# Mutating a minibinder against a DM2 domain-containing protein

The target is a DM2 domain-containing protein from Vitrella brassicaformis.

Target sequence: MAAAAAAKKVGGLHKAMQLSPALASFMGRKQASRIDVNKAIWAHIKQNNLQKEKELRTILPDAQLKPLLSDREELNMFELPRELNKHFTKLPEADK

Starting minibinder: QSAGPYSLRIRNESDRRLVERYAGRFDELLFDPEARRELKSTDLYRQAEEVARKYREEGDEVSADMWYLTFLGFVSVNPEYLERELAQ

The two are predicted to dock like this:
Amino acid sequence: MAAAAAAKKVGGLHKAMQLSPALASFMGRKQASRIDVNKAIWAHIKQNNLQKEKELRTILPDAQLKPLLSDREELNMFELPRELNKHFTKLPEADK
Amino acid sequence: QSAGPYSLRIRNESDRRLVERYAGRFDELLFDPEARRELKSTDLYRQAEEVARKYREEGDEVSADMWYLTFLGFVSVNPEYLERELAQ
Repeated sequence: MAAAAAAKKVGGLHKAMQLSPALASFMGRKQASRIDVNKAIWAHIKQNNLQKEKELRTILPDAQLKPLLSDREELNMFELPRELNKHFTKLPEADK
Repeated sequence: QSAGPYSLRIRNESDRRLVERYAGRFDELLFDPEARRELKSTDLYRQAEEVARKYREEGDEVSADMWYLTFLGFVSVNPEYLERELAQ
């Protein structure tokens, strides 16, 4: 059942992760969950009008987002997970 | 060169109402069992599942597992865009 698998993955999205230096600089802290980062990324996108006119699913990274998104000039919003995943590392030994 | 078939569109009023109800309440839509049940019955959810399926076919399990979070991030800050998609 896809529902049980989805619930498990969502639970993991709350876990604190170690952030790459670039993502930590963007977030202002060295650790955050995937959910926290996703919320901050979308808030930044909206506040800075980084969506393509008449095609809001297309993201136009600014200077702050480009280091997180492989210096892309344009990407579809569904590419965000793959790009952002590069910036997360599991915390050692599931402590801390 | 858009990445894949991702035309997530609101095509009915029940989907629009769900998005409006949970606009700005991202965590509730992700984790409230009642909200998740409602979401899973929508056309939007079926469209998003197709995107996830394509990511799995490409071997990109992270994107497949996170499509839901990306989708909800988008709708939580763009509820008015989705309303305009319904209104012609």

All structures and effects on binding described here are computed predictions, not measurements.

## M66->F + F74->L

The mutant ranks far worse than the starting binder and has no reliably predicted complex. Both mutations lie in binder helix 5, where M66 rests against target R34 and P81, and F74 among target W42, L56, R57 and M77. Either the stiffer ring at 66 or the smaller leucine at 74 could spoil the fit.

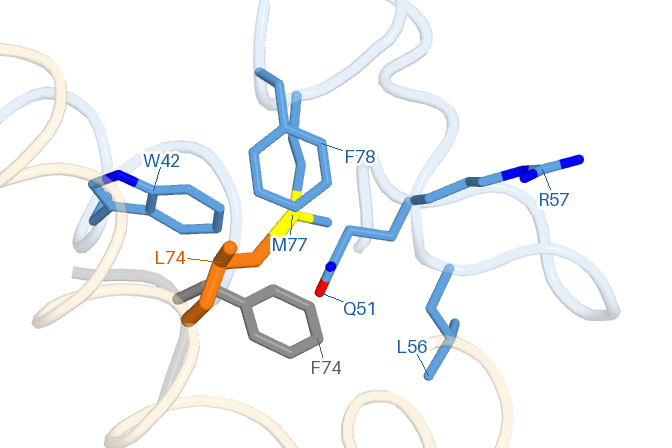
F74->L near target W42, L56, R57 and M77, with the old side chain gray, the new one orange and target residues blue. Throughout, dashed lines are the polar contacts of just the one model drawn; only those that persist from model to model count as bonds in the text.

## D65->E + T70->L + Y81->I

Again the modelled interaction is much weaker, and the binder's placement is uncertain. Binder D65 has no lasting contact, but T70 touches target M77, and Y81, in helix 6, meets target L56 and hydrogen-bonds to R57. Isoleucine cannot make that side-chain bond, which is one possible cause.

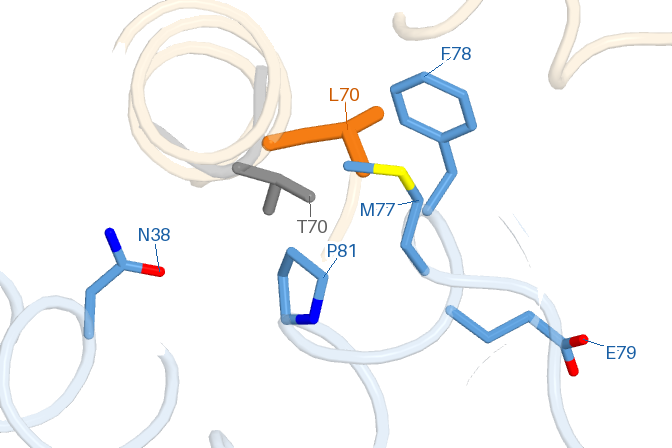
T70->L near target N38, M77, F78 and P81.

## F74->Q + E85->Q

This pair ranks far worse, yielding no dependable structure. Binder E85 has no regular partner on the target, so suspicion falls on exchanging the well-surrounded F74 ring for a polar amide, though that mutation is not isolated.

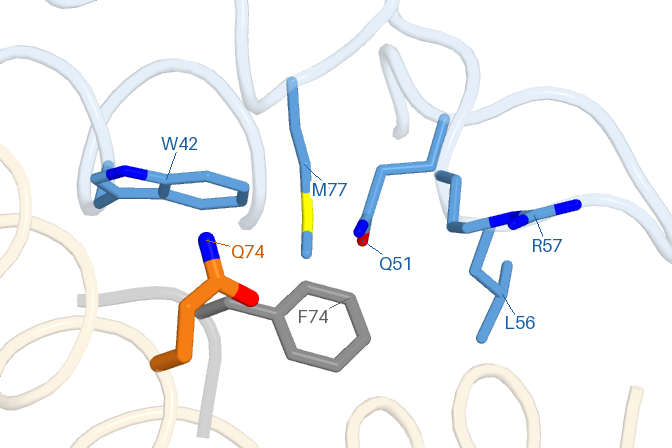
F74->Q near target W42, Q51, L56 and M77.

## E61->D + V62->L

The modelled interaction gets stronger, and this mutant becomes the running best. In the loop before helix 5, D61 now grazes target K9, while L62 makes a backbone hydrogen bond to target N85, which valine only leaned against. Binder M66, W67 and T70 gain contacts with target L84, P81 and L80, respectively, suggesting that the helix seats more closely.

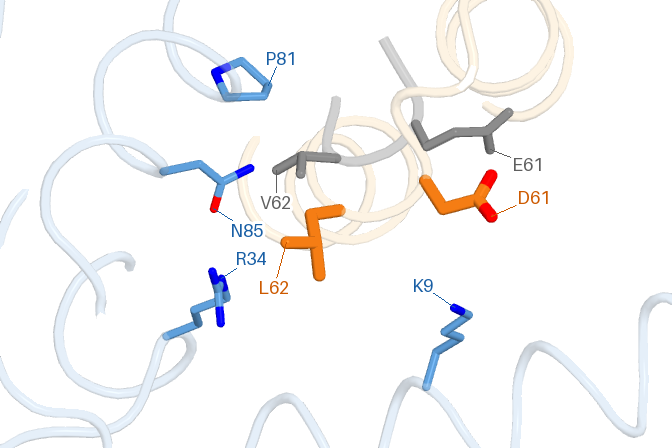
V62->L and E61->D near target K9, R34, P81 and N85.

## L62->V + F74->G

The mutant falls far below the running best, with no trustworthy binding geometry. Valine at 62 is already compatible with a complex in the starting binder, so glycine is the likelier culprit: it removes the side chain beside target W42 and M77 and tends to destabilize helices.

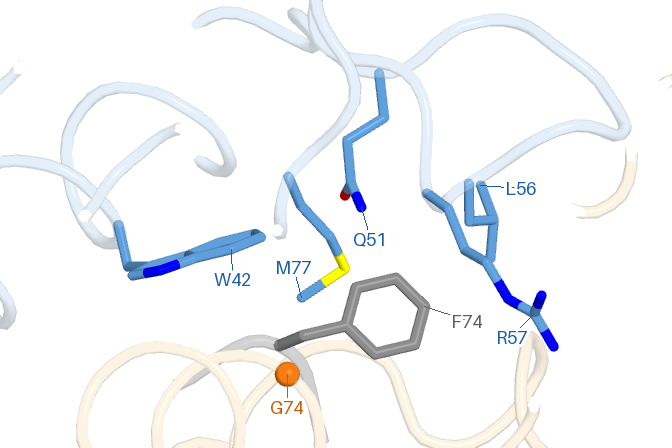
F74->G near target W42, L56, R57 and M77.

## Y6->F + F74->R + N78->D

A much weaker interaction is predicted, and the binder finds no definite position. Binder Y6 lies against target F78, and binder N78 hydrogen-bonds to target Q51. Aspartate at 78 would lose the amide donor, while arginine at 74 would bring positive charge into a largely hydrophobic site beside target R57.

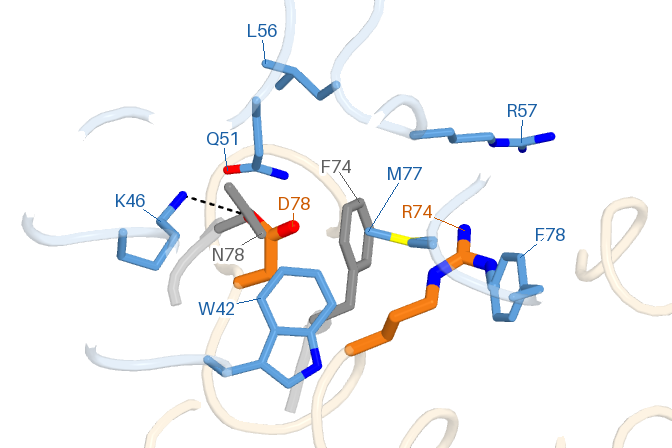
F74->R and N78->D near target W42, K46, Q51 and R57.

## M66->V + F74->M

These mutations rank far worse and leave the complex unresolved. In the running best, M66 reaches target R34, N38, P81, L84 and N85, a span that short, branched valine probably cannot cover. Methionine keeps position 74 hydrophobic but gives up its flat ring.

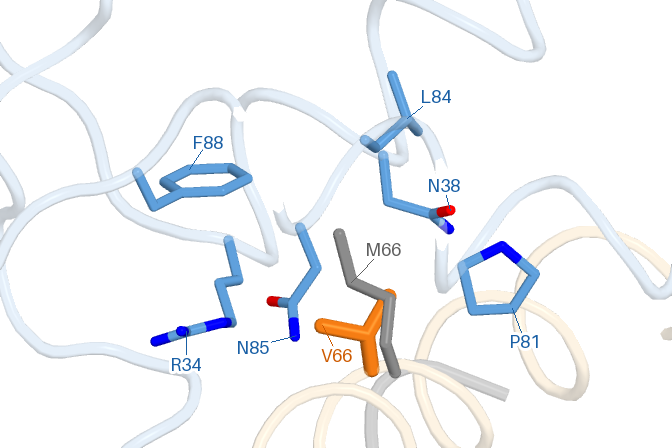
M66->V near target R34, N38, P81, L84 and N85.

## L30->F + M66->Q

The mutant ranks better and takes over as the running best. In helix 2, F30 lies against target I35, whereas leucine only brushed target V10. Q66 keeps contact with target P81 and hydrogen-bonds to N85, replacing the bond from binder L62. The binder also shifts, bringing its Y22 to target A43 and K46, so credit is hard to divide.

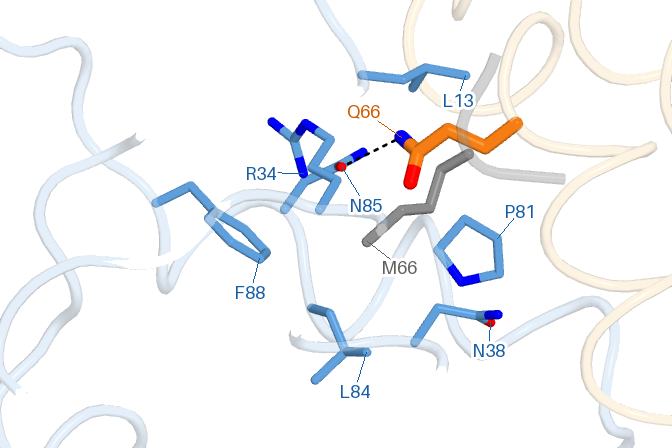
M66->Q near target R34, N38, P81 and N85.

## D15->L + F26->Y

Here the modelled interaction gets weaker. Leucine in helix 1 loses the hydrogen bond from D15 to target Q47, and Y26 loses phenylalanine's contacts with target I35 and K39. The salt bridge between binder D27 and target K39 also disappears, suggesting that this flank loosens.

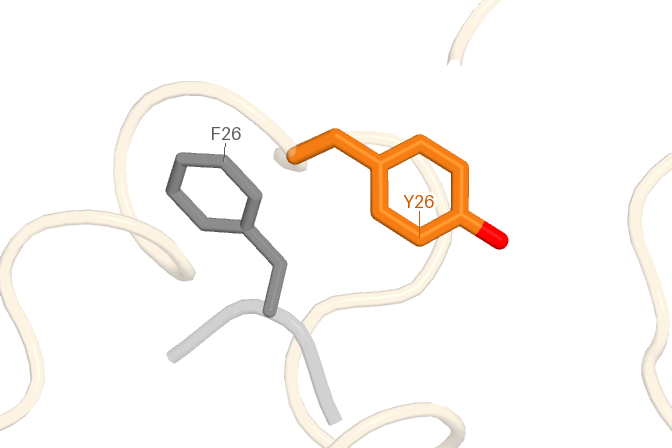
F26->Y, with the old binder laid onto the new pose and no target residue close enough to draw.

## S63->T + F74->V

The ranking drops sharply. In the loop, T63 lacks serine's hydrogen bond to target N85. V74 still meets target W42 and M77 but no longer L56, probably because it is too short, and the binder changes position.

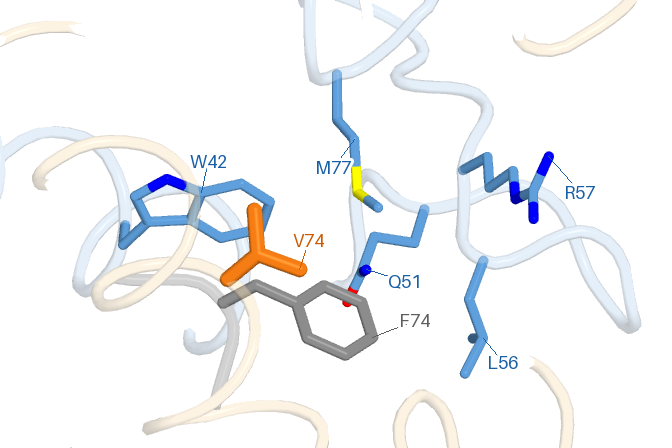
F74->V near target W42, L56 and M77.

## K40->R + W67->L

This mutant ranks better and is carried forward. In helix 5, L67 settles against target F78, which the bulkier tryptophan only skimmed, while R40 in helix 3 lightly touches target A6 and V10. The binder repositions: its S7 and L8 hydrogen-bond to target R57, and L8 also reaches F78. These gains may outweigh the lost contacts of binder Y22 and L44.

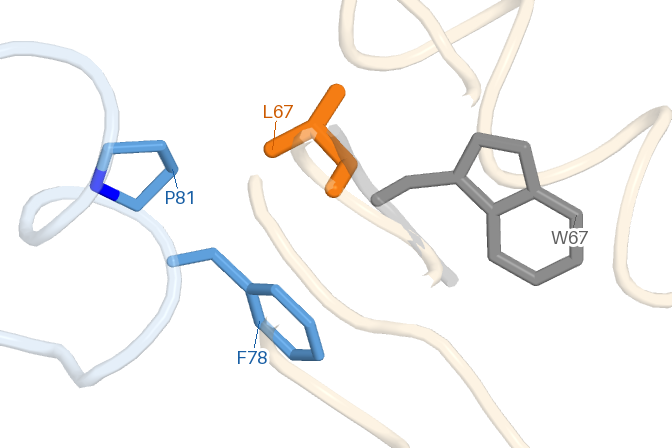
W67->L near target F78 and P81.

## F30->L + L62->V + L67->Y

The modelled interaction becomes much weaker. L30 trades target L13 and I35 for V10, V62 trades target R82 for N85, and Y67 stays against target F78. Binder S7 loses its bond to target R57, and binder Y55 leaves R82. The damage may be cumulative, since all three positions belong to earlier gains.

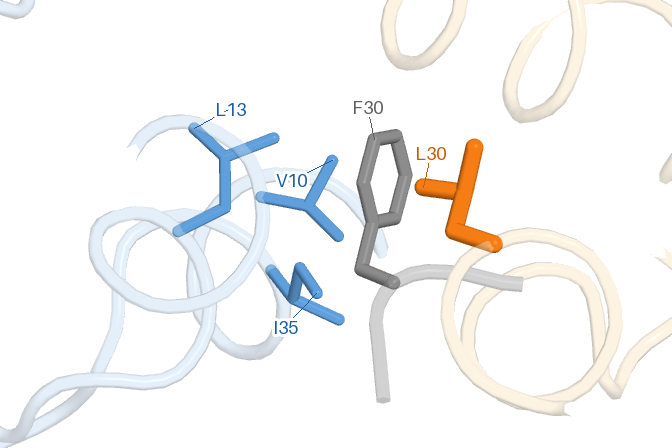
F30->L near target V10, L13 and I35.

## D65->Y + F74->M + Y81->N

The mutant ranks far worse, and no credible complex emerges. It puts a large ring where D65 meets target L13, removes the ring at 74, and shortens the side chain that hydrogen-bonds to target R57. Any of these could be responsible.

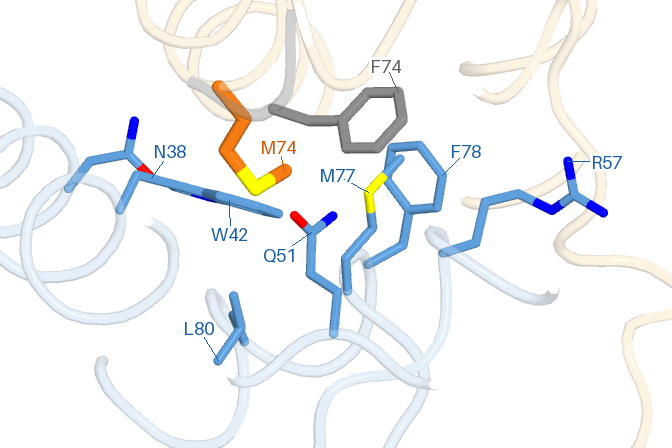
F74->M near target W42, R57 and M77.

## F26->P + D27->E + F31->R

The modelled interaction strengthens, giving a new running best. All three mutations lie in helix 2. P26 gives up target K39 and only grazes I35, E27 remains marginal like aspartate, and R31 keeps phenylalanine's contact with target H14. The contacts do not explain the gain.

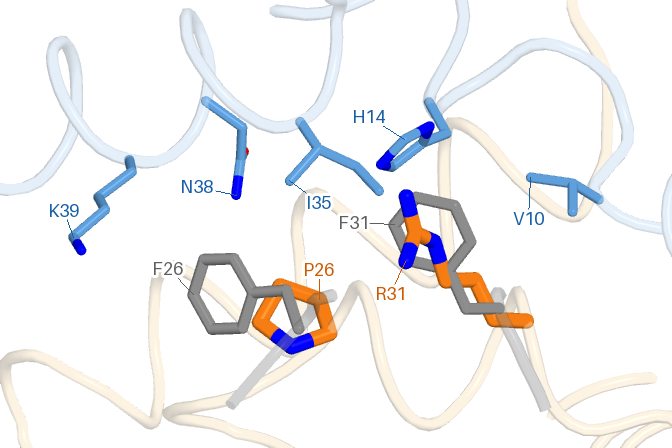
F26->P and F31->R near target H14, I35 and K39.

## G73->N + F74->D

This mutant ranks worse. N73 makes fuller contact with target N38 and W42, and D74 hydrogen-bonds to target Q51 but loses L56 and R57. Binder L69 also loses its backbone bond to target N38. Crowding at 73 or the cost of burying a short, charged side chain at 74 may be to blame.

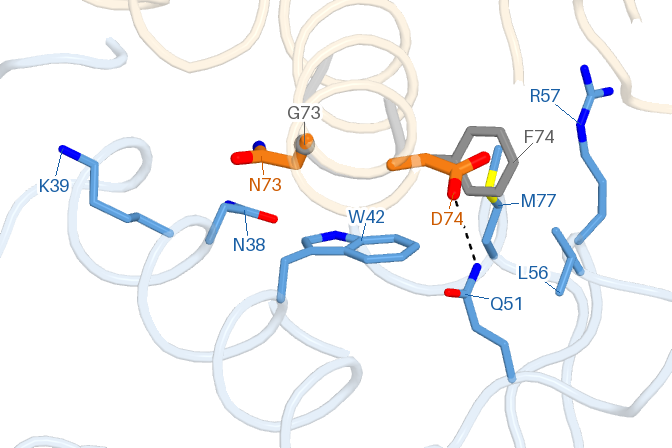
F74->D and G73->N near target N38, W42, Q51 and M77.

## G73->R + E80->S

A far weaker interaction is predicted. R73 presses against target K39 and W42, while S80 loses glutamate's light contacts with target K46 and L56. The binder moves, pulling its L8 away from target R57 and F78. Bulk and positive charge probably fit poorly where glycine allowed a close approach.

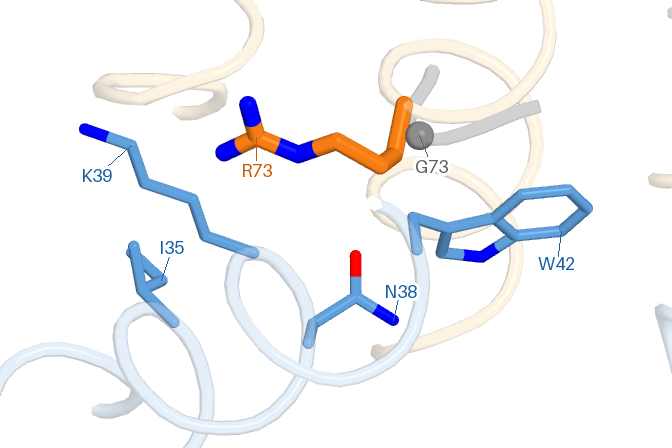
G73->R near target N38, K39 and W42.

## R36->Q + L69->F

The mutant ranks worse than the running best. Neither residue at binder position 36 holds a target contact. F69 retains target L13 and I35 and the backbone bond to N38, but loses leucine's packing against R34 and N38. The ring seems to fit less well, despite a new salt bridge between binder E27 and target K39.

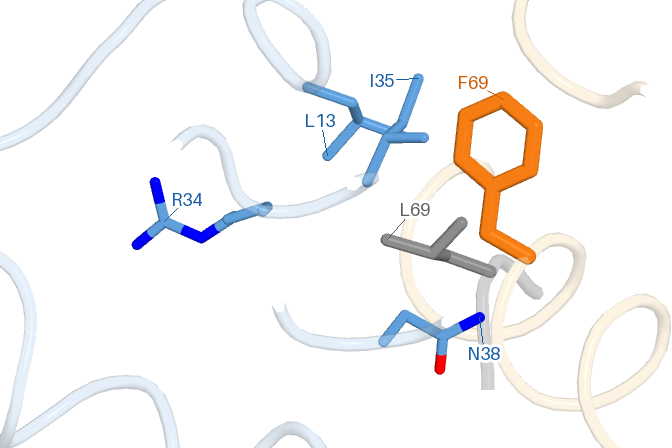
L69->F near target L13, R34, I35 and N38.

## R31->K + F74->Q

The ranking is essentially unchanged, so the running best stays. K31 preserves the contact with target H14. Q74 loses target R57 but keeps W42, L56 and M77, adding hydrogen bonds to Q51 and the L56 backbone. These bonds may compensate for the missing ring. The earlier Q74 mutant fares far worse, so the background or the accompanying mutation appears to matter.

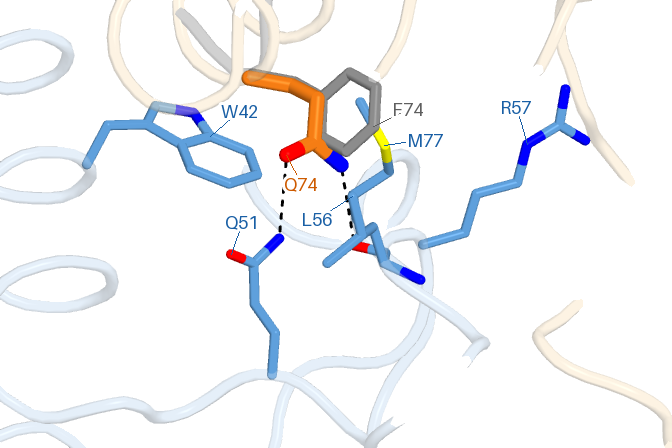
F74->Q near target W42, Q51, L56 and M77.

## L62->F + F74->L

The modelled interaction weakens greatly. F62 loses leucine's contacts with target P81 and R82, and L74 keeps none of phenylalanine's. The binder shifts, breaking the bonds from its Y55 to the target F78 backbone and from its D61 to target N85. Either mutation could drive the displacement.

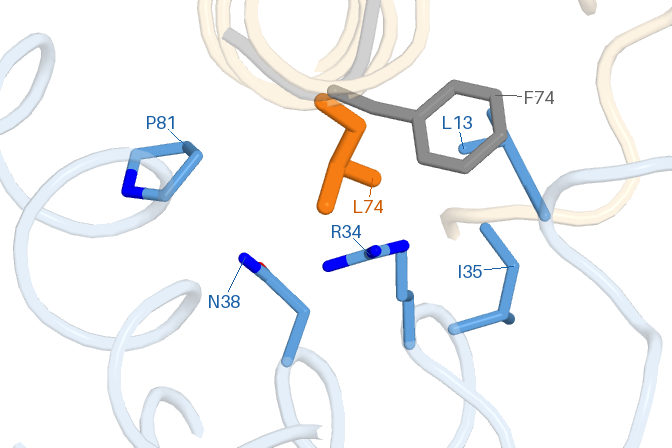
F74->L, with the old binder laid onto the new pose, near target L13, R34, I35, N38 and P81.

## What the target wants from a binder

The best design carries F26->P + D27->E + L30->F + F31->R + K40->R + E61->D + V62->L + M66->Q + W67->L. It ranks far better than the start, and its interface is confidently predicted.

Final minibinder: QSAGPYSLRIRNESDRRLVERYAGRPEELFRDPEARRELRSTDLYRQAEEVARKYREEGDDLSADQLYLTFLGFVSVNPEYLERELAQ

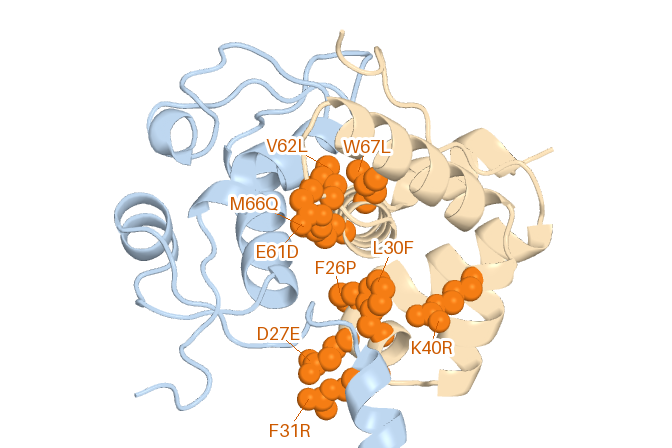
The whole final complex, with the target pale blue, the binder pale orange and side chains that differ from the start as orange spheres.

The predictions favor an interface built on binder helix 5, although every mutation is tested in combination, so individual preferences remain inferences. Phenylalanine at 74 suits the site formed by target W42, L56, R57 and M77. Only glutamine, with its compensating hydrogen bonds, appears in a mutant that holds level, and only in one background. Leucine suits 67 against target F78 and 69 against target L13, R34, I35 and N38. Position 66 favors glutamine reaching target N85, and 73 favors glycine.

Around that helix, the predictions favor binder F30 against target L13, binder L62 against target P81 and R82, and hydrogen bonds from binder N78 to target Q51 and from binder Y81 and the L8 backbone to target R57. Mutants rank worse when they add bulk at 73, put a ring at 62 or 69, shorten 81, or place glycine, a charged residue or a nonaromatic hydrophobic residue at 74.